# Fitting a minibinder to a C_GCAxxG_C_C family protein

A lysine sits where a helix gives way to a glycine-rich loop in this C_GCAxxG_C_C family protein from Coriobacteriaceae. It offers a binder both a positive charge and a hydrocarbon stem to lean against.

Target sequence: MAINKDEIFLNRSEIKKEAARLHEMGYNCAQSVVCAMAPAIDLDADGAFVLAEGFGAGMGGMTETCGAVSGAVMALSQVESTGRDQIGSKVKTYKLSRELSARFASTNGSTVCRELKGIGSDAGALRSCPGCIDDAIDLAVDILVEQGAHEAGAR

Starting binder: NDAGMTRKEIQIYDFSHMFRDLERGAPEAFSEQALADFARAAENGDVNEMARILLEQKKKALQ

Predicted starting complex, target first:
Amino acid sequence: MAINKDEIFLNRSEIKKEAARLHEMGYNCAQSVVCAMAPAIDLDADGAFVLAEGFGAGMGGMTETCGAVSGAVMALSQVESTGRDQIGSKVKTYKLSRELSARFASTNGSTVCRELKGIGSDAGALRSCPGCIDDAIDLAVDILVEQGAHEAGAR
Amino acid sequence: NDAGMTRKEIQIYDFSHMFRDLERGAPEAFSEQALADFARAAENGDVNEMARILLEQKKKALQ
């Protein structure tokens, strides 16, 4: 069954605080983002932790997509997918995944782990890991609110 | 959160965090020399050397 976006309430300040706490506990960036968002989007955090694990460190070797971006895409998928019982939502989820990645790249200059960390660049880091987590959560919240979820606790 | 940090300070923070996490997950891949070399690079602000050591240790741990 698809999630009812009218019943989703997102407090980005609290989600970012939780993601930072999880990251300091030893969650990788993907786990931090998706697990911090999980309560608000009716996602089982235990399952999310396991599935997100391999996406950390740019899929292990720093050569691929930032784990924070991957975690945020998982959160978008949880909200927007119509599930196995109603196959057909993938074009919409692709659009939102592309939008998140594009906005992240526009803000930070890349979505690739090693590029964000400044490896192989004289210019240094583009964004810290905690910064990437914050940005990915902000973008996921922005996109979900644009799609009909509600934002709570913006004080 | 990057507030008030230079790009080099960001790299020292991120590489140190990544190195610590990797060591916890694969302590058998780390020698006393690798630990000392990374600590010295961090102390000297030598972010290129920190990155080199981090990537070398990731290769060893992933083998």
């Amino acid at each position: 069954m698809a999630i009812n976006k009218d019943e989703i309430f997102l407090n980005r300040s609290e989600i970012k605080k939780e993601a930072a706490r999880l990251h300091e506990m030893g969650y990788n960036c993907a786990q931090s983002v998706v697990c911090a968002m999980a309560p608000a989007i009716d996602l089982d955090a235990d399952g999310a932790f396991v599935l997100a694990e391999g996406f950390g460190a740019g899929m292990g070797g720093m050569t691929e997509t930032c784990g924070a971006v991957s975690g945020a895409v998982m959160a978008l998928s949880q909200v927007e997918s119509t599930g196995r019982d109603q196959i057909g939502s993938k074009v919409k989820t692709y659009k939102l995944s592309r939008e998140l990645s594009a906005r992240f790249a526009s803000t930070n200059g890349s979505t690739v782990c090693r590029e964000l960390k400044g490896i192989g660049s004289d210019a240094g880091a583009l964004r810290s890991c905690p910064g990437c987590i914050d940005d990915a959560i902000d973008l996921a919240v922005d996109i979900l609110v644009e799609q009909g979820a509600h934002e709570a606790g913006a004080r | 959160n990057d507030a008030g940090m230079t790009r080099k300070e960001i790299q020292i923070y991120d590489f140190s965090h990544m190195f610590r996490d990797l060591e916890r997950g694969a302590p058998e891949a780390f020698s006393e020399q690798a630990l000392a070399d990374f600590a010295r690079a961090a102390e000297n602000g030598d972010v290129n050397e920190m990155a080199r050591i981090l990537l070398e240790q990731k290769k060893k741990a992933l083998q």

All structures here are modeled, so every effect on binding is a prediction, not a measurement. Each variant makes swaps in the baseline, the best binder so far.

## Variant 1

What do Asn1Arg and Leu62Lys do near the binder's ends? Asn1 grazes target Pro130, Gly131 and Asp134, and Leu62 grazes target Gly60.

The variant ranks lower than the baseline. Arg1 only brushes target Arg127, where like charges may repel, and Lys62 finds no lasting partner.

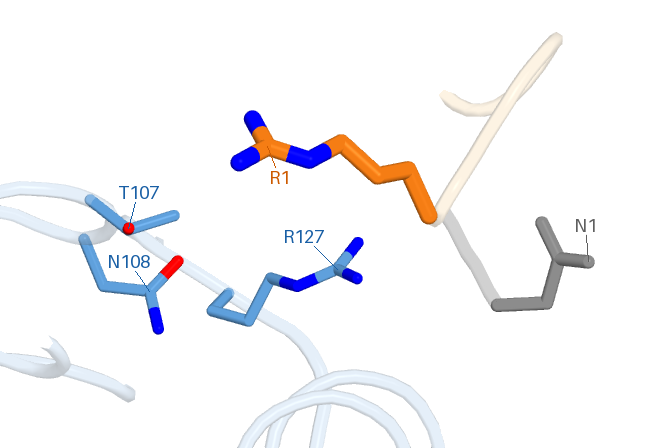
Asn1Arg near target Arg127, with the old binder overlaid on the new pose, the old side chain gray, the new orange and target residues blue. Dashes in these pictures mark polar contacts in a single prediction; the text follows the consensus of the predictions, so the two can differ.

## Variant 2

How does the first helix take Ile10Tyr and Phe15Leu? Ile10 rests against target Ala125 and Ser128, and Phe15 against target Ile119.

The pair comes out far behind in the prediction, with no reliable placement on the target. Tyrosine may crowd the loop, or position 15 may miss its ring.

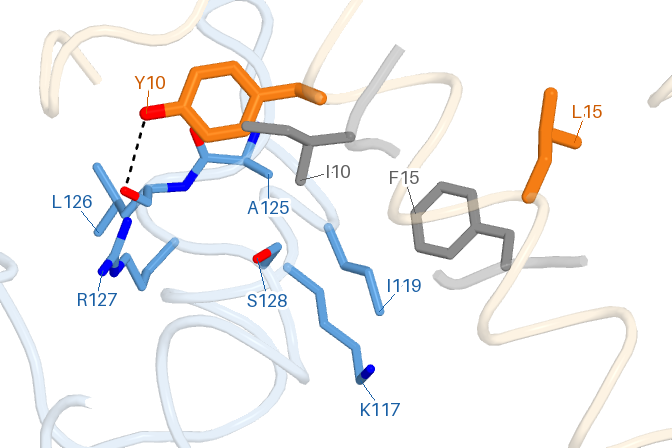
Ile10Tyr and Phe15Leu beside target Ile119, Ala125 and Ser128.

## Variant 3

What follows from Arg20Lys, Glu56Ala and Lys59Glu? None of the original residues keeps a hold on the target.

This variant scores above the baseline, and all three swaps carry forward. The new residues make no steady contact either, so the interface does not explain the gain.

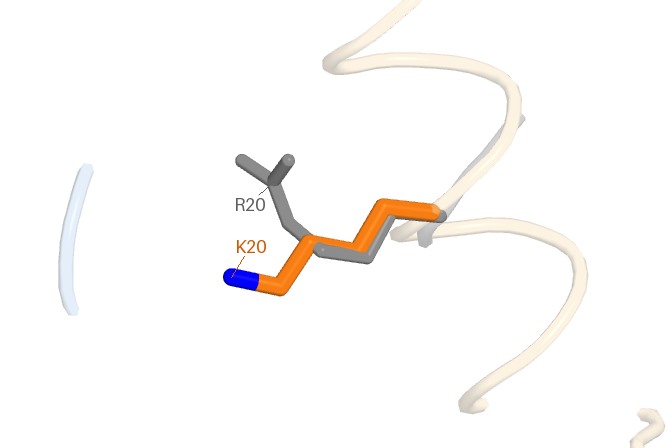
Arg20Lys, with no target residue near enough to draw.

## Variant 4

How do Arg7Leu, Tyr13Glu, Arg24Pro and Leu55Glu fare? Arg7 meets target Gly124 and hydrogen-bonds to the Ala125 backbone, while Tyr13 bonds to target Glu24 and lies against Pro130. Arg24 skims target Met25 and Gly26, and Leu55 skims target Met62, Arg114 and Ile119.

The calculation strongly disfavors them and leaves the pose uncertain. Leucine cannot replace arginine's hydrogen bond and proline may distort the helix, but no cause is isolated.

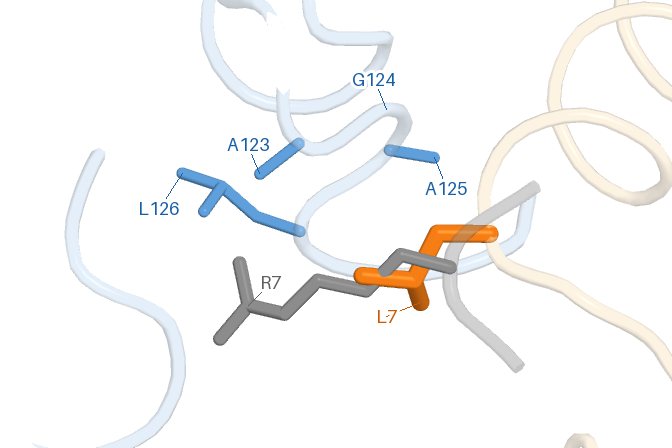
Arg7Leu beside target Gly124 and Ala125.

## Variant 5

What happens with Asp14Trp, His17Arg and Leu62Val? Asp14 forms a salt bridge with target Lys117, nestles against Ser128 and hydrogen-bonds to the Cys129 backbone. His17 leans on target His23, and Leu62 grazes target Gly60.

The design ranks much lower and has no dependable pose. Replacing a small, charge-paired carboxylate with a bulky ring is a plausible cause.

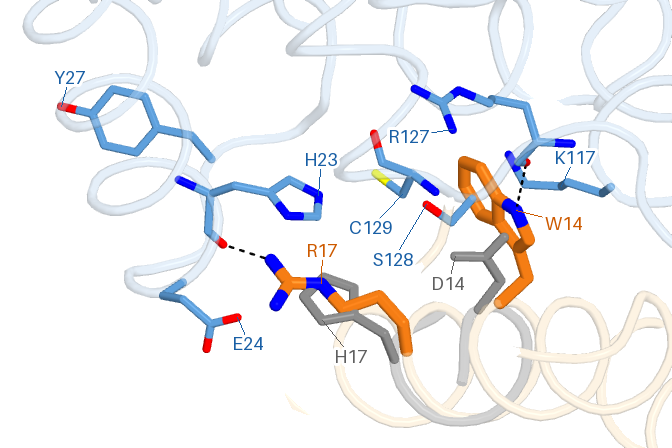
Asp14Trp and His17Arg among target His23, Lys117 and Cys129.

## Variant 6

Where do Asp14Gln, Phe15Leu and Lys58Thr lead? Asp14 pairs with target Lys117, and Phe15 covers target Ile119. From the third helix, Lys58 bonds to the target's Gly60 backbone and lies along Met62.

They score far below the baseline, without a trustworthy pose. Neutral glutamine cannot keep the salt bridge, though the other swaps may share the blame.

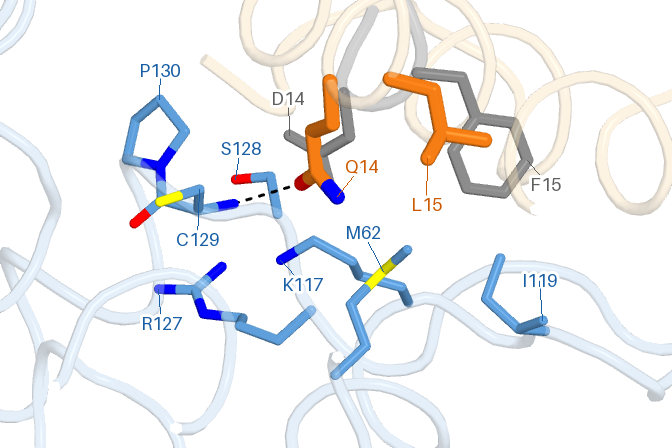
Asp14Gln and Phe15Leu near target Lys117, Ile119 and Cys129.

## Variant 7

What is the effect of Phe15Asn with Ala51Phe? Both original residues meet target Ile119, Ala51 only faintly.

The combination is predicted to be very harmful. Phe51 reaches target Met62, but Asn15 has no stable partner. Although Arg7 gains packing against target Ala125, Asp14 loses its packing against target Lys117, as does Lys58 against target Met62. A ring at 51 apparently cannot substitute for one at 15.

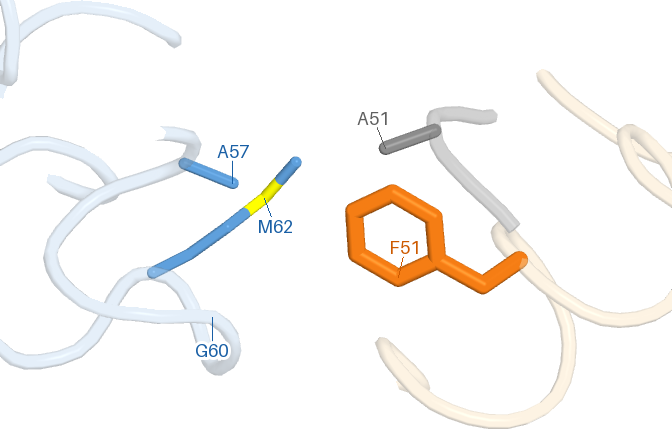
Ala51Phe near target Ala57, Gly60 and Met62, with the old binder overlaid on the new pose.

## Variant 8

How do Arg7Glu, Tyr13Leu and Asp21Asn compare? Arg7 bonds to the target's Ala125 backbone and Tyr13 to target Glu24, while Asp21 brushes target Gly26.

They come out well behind in the prediction, with the placement unresolved. Glutamate cannot donate a hydrogen bond to a backbone carbonyl, which may contribute.

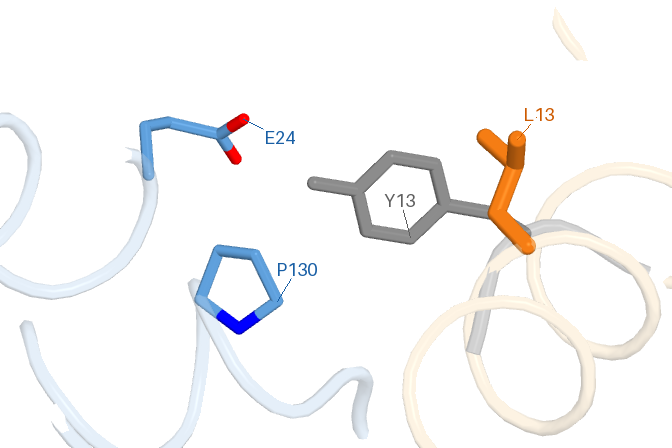
Tyr13Leu near target Glu24 and Pro130, with the variant overlaid on the earlier pose.

## Variant 9

What comes of His17Asn, Met18Leu, Leu55Tyr and Lys58Met? His17 contacts target His23, and Met18 contacts target Met62 and Lys117. Leu55 skims the target around Ile119, and Lys58 engages target Gly60 and Met62.

The set ranks far lower, and no convincing pose emerges. Shorter side chains at 17 and 18 might leave gaps, or Tyr55 might be too large.

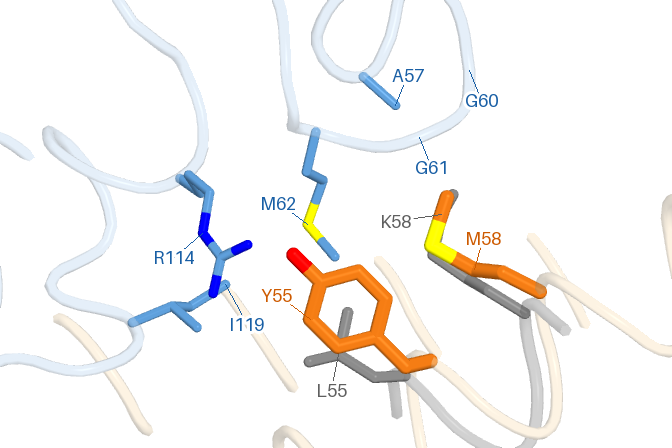
Lys58Met and Leu55Tyr near target Gly60, Met62 and Ile119.

## Variant 10

What do His17Trp and Glu43Ala change? His17 sits against target His23, while Glu43, in the second helix, has no regular target partner.

The calculation disfavors the pair. Trp17 still meets target His23, but Asp14 and Lys58 lose their packing against target Lys117 and Met62, respectively. The larger ring may nudge the binder out of place.

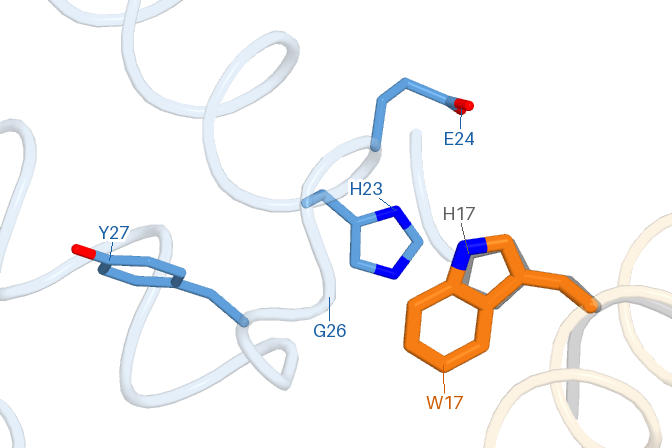
His17Trp beside target His23, Glu24 and Tyr27.

## Variant 11

How does the binder respond to Asp2Tyr, Tyr13Met, Leu55Arg and Leu62Asn? Asp2, in the opening loop, forms a salt bridge with target Arg127 and hydrogen-bonds to Ser128. Tyr13 contacts target Glu24 and Pro130, and both leucines touch the target lightly.

It scores far below the baseline and cannot be placed with confidence. Losing Asp2's polar network is a likely contributor.

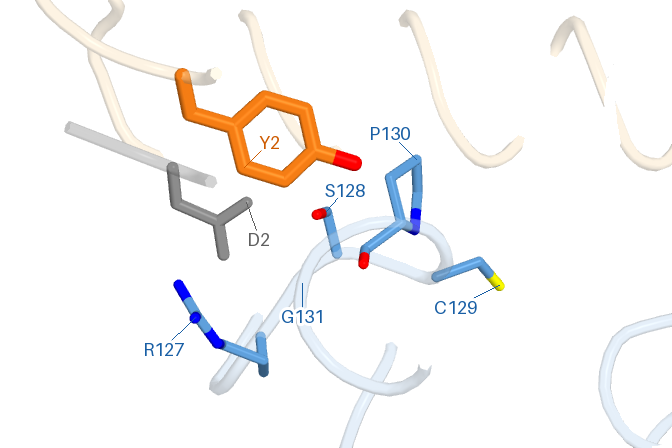
Asp2Tyr near target Arg127 and Ser128, with the variant overlaid on the earlier pose.

## Variant 12

What about Asp14Phe with Leu55Tyr? Asp14 links target Lys117 and Cys129, while Leu55 brushes target Met62, Arg114 and Ile119.

These swaps are predicted to be severely harmful, and the pose is unreliable. Phenylalanine offers neither a charge nor a hydrogen-bond acceptor, which probably matters here.

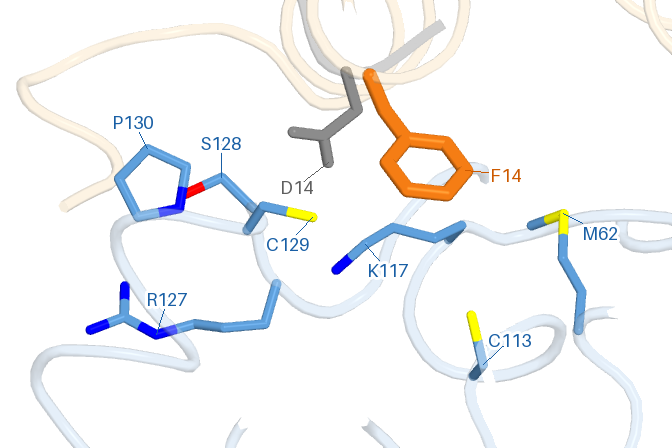
Asp14Phe among target Lys117, Ser128 and Cys129.

## Variant 13

Where do Asp2Glu, Gln11Val and Phe15Leu land? Asp2 holds target Arg127 and Ser128, and Phe15 meets target Ile119. Gln11 bonds to the target's Lys117 backbone and rests on Gly124 and Ala125.

The variant ranks much lower, with no settled pose. Glutamate keeps the charge but may overreach, valine suits helices poorly, and position 15 loses its ring. Any of these could be responsible.

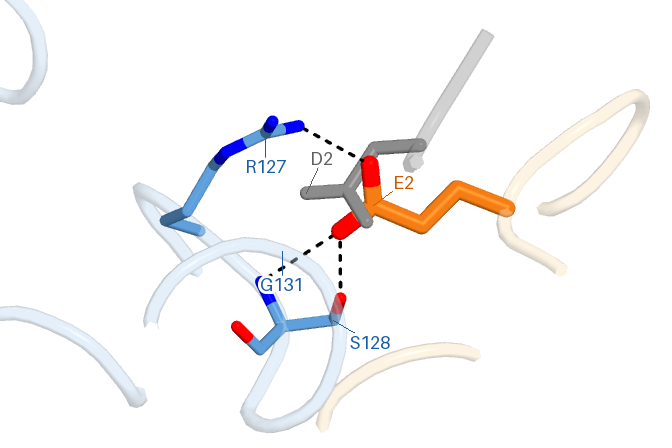
Asp2Glu beside target Arg127, Ser128 and Gly131.

## Variant 14

What results from Arg7His, Phe15Gln and Leu62Gln? Arg7 and Phe15 hold the target loop at Ala125 and Ile119, and Leu62 skims target Gly60.

The calculation heavily disfavors the trio and gives no firm placement. Histidine may fall short of the backbone, and polar glutamine is probably a poor partner for isoleucine.

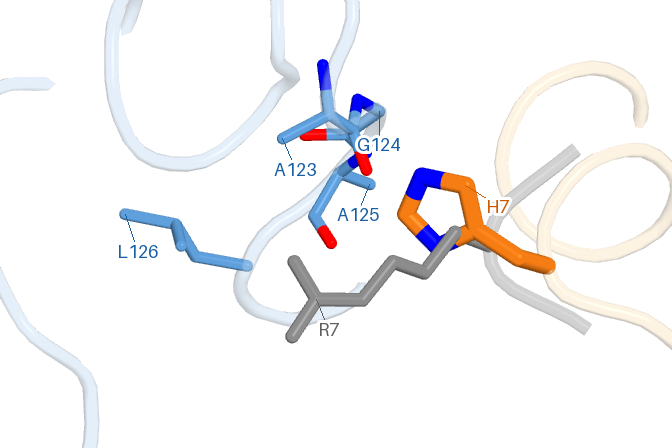
Arg7His near target Gly124 and Ala125, with the variant overlaid on the earlier pose.

## Variant 15

How do Arg7Lys, Tyr13Glu, Phe15Tyr and His17Met perform? Arg7 contacts target Gly124 and Ala125, and Tyr13 contacts target Glu24 and Pro130. Phe15 meets target Ile119, and His17 meets target His23.

Together they come out ahead in the prediction and become the baseline. Lys7 keeps the backbone bond to target Ala125, and Met17 spans target His23 and Cys129. Tyr15 retains target Ile119 while lying against Lys117 and bonding to its backbone. These additions seem to outweigh the losses: Gln11 gives up its own bond to that backbone, and Glu13 has no steady partner. No single swap can be credited.

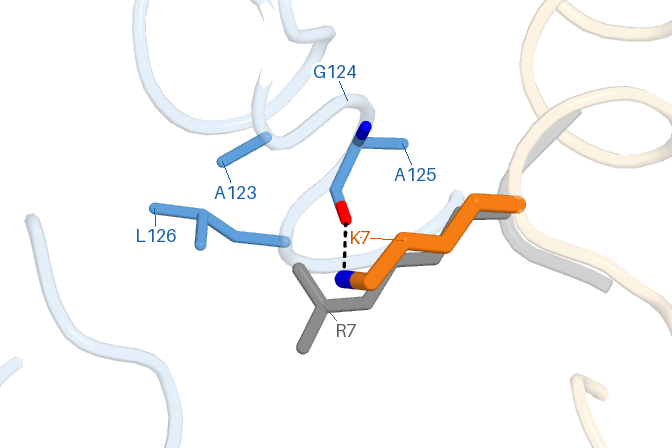
Arg7Lys beside target Gly124 and Ala125.

## Variant 16

What do Asp2Met, Lys7Ile and Leu55Ile bring? Asp2 engages target Arg127 and Ser128, Lys7 bonds to target Ala125, and Leu55 grazes the target around Ile119.

The result scores far below the baseline, its pose in doubt. Nonpolar side chains at 2 and 7 probably release the polar grip on the target loop.

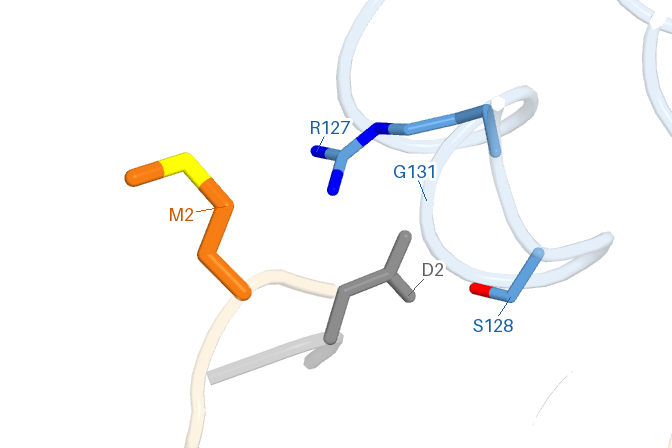
Asp2Met near target Arg127 and Ser128.

## Variant 17

How do Met18Phe and Lys58Met turn out? Both original residues touch target Met62. Met18 also meets target Lys117, and Lys58 bonds to the target's Gly60 backbone.

The pair ranks higher and is carried forward. Phe18 keeps its predecessor's partners and adds target Ala57 and Cys129. Met58 loses the hydrogen bond but lies against target Gly61 and Met62. Broader nonpolar packing probably explains the gain, although Lys58Met was also in disfavored variant 9, so the accompanying swaps matter.

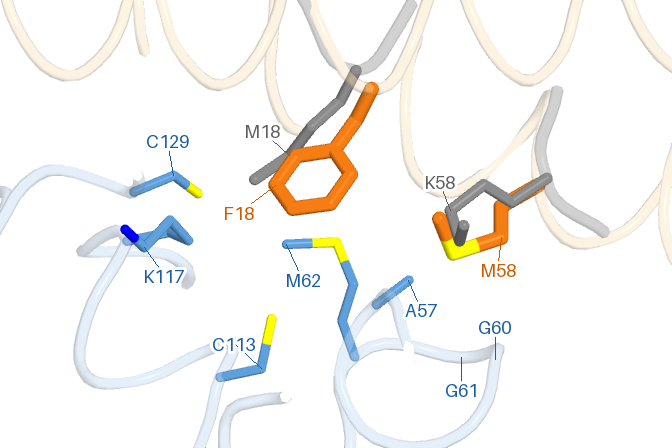
Met18Phe and Lys58Met among target Ala57, Gly61, Met62, Lys117 and Cys129.

## Variant 18

What happens when Asp14Trp joins Leu55Trp? Asp14 still ties together target Lys117 and Cys129, and Leu55 now rests against target Ile119.

The variant falls far behind in the prediction and lacks a credible pose. The lost salt bridge and the bulk of two tryptophans may both contribute.

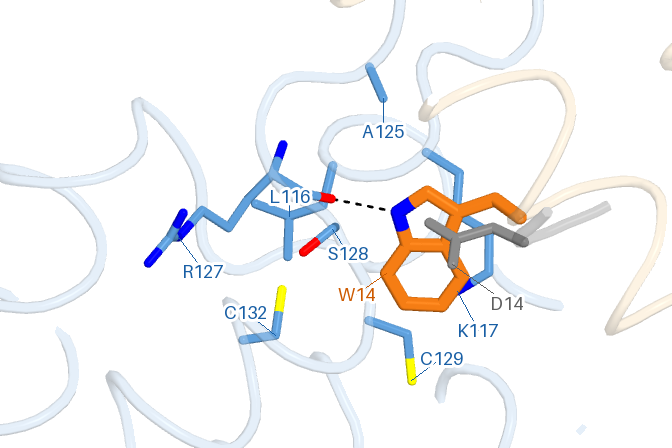
Asp14Trp among target Lys117, Ser128 and Cys129.

## What this target wants

Variant 17 is the best design overall. It ranks far higher than the start, with a confidently predicted interface.

Final binder: NDAGMTKKEIQIEDYSMFFKDLERGAPEAFSEQALADFARAAENGDVNEMARILLAQMEKALQ

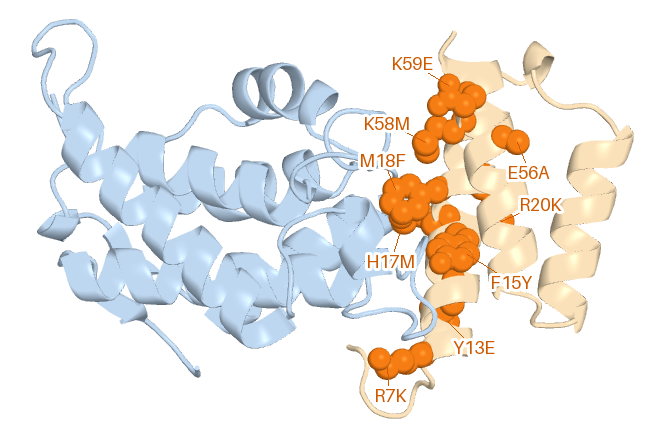
The final complex, with the target pale blue, the binder pale orange and side chains that differ from the start as orange spheres.

The predictions favor two aspartates on the binder: Asp14 for target Lys117 and the Cys129 backbone, and Asp2 for target Arg127 and Ser128. Position 7 appears to need a long hydrogen-bond donor, lysine or arginine, for the target's Ala125 backbone, while binder Ile10 and Gln11 line the same loop.

Around these anchors, the calculation favors an aromatic ring at 15 against target Ile119, with tyrosine also reaching the Lys117 backbone. It also favors nonpolar packing, with Met17 on target His23, Phe18 and Met58 on target Met62, and Leu55 on target Ile119.

The predictions argue against replacing either aspartate, shortening position 7, removing the ring at 15, or putting tryptophan at 17 or a large ring at 55. Because every variant combines swaps, each of these preferences remains an inference.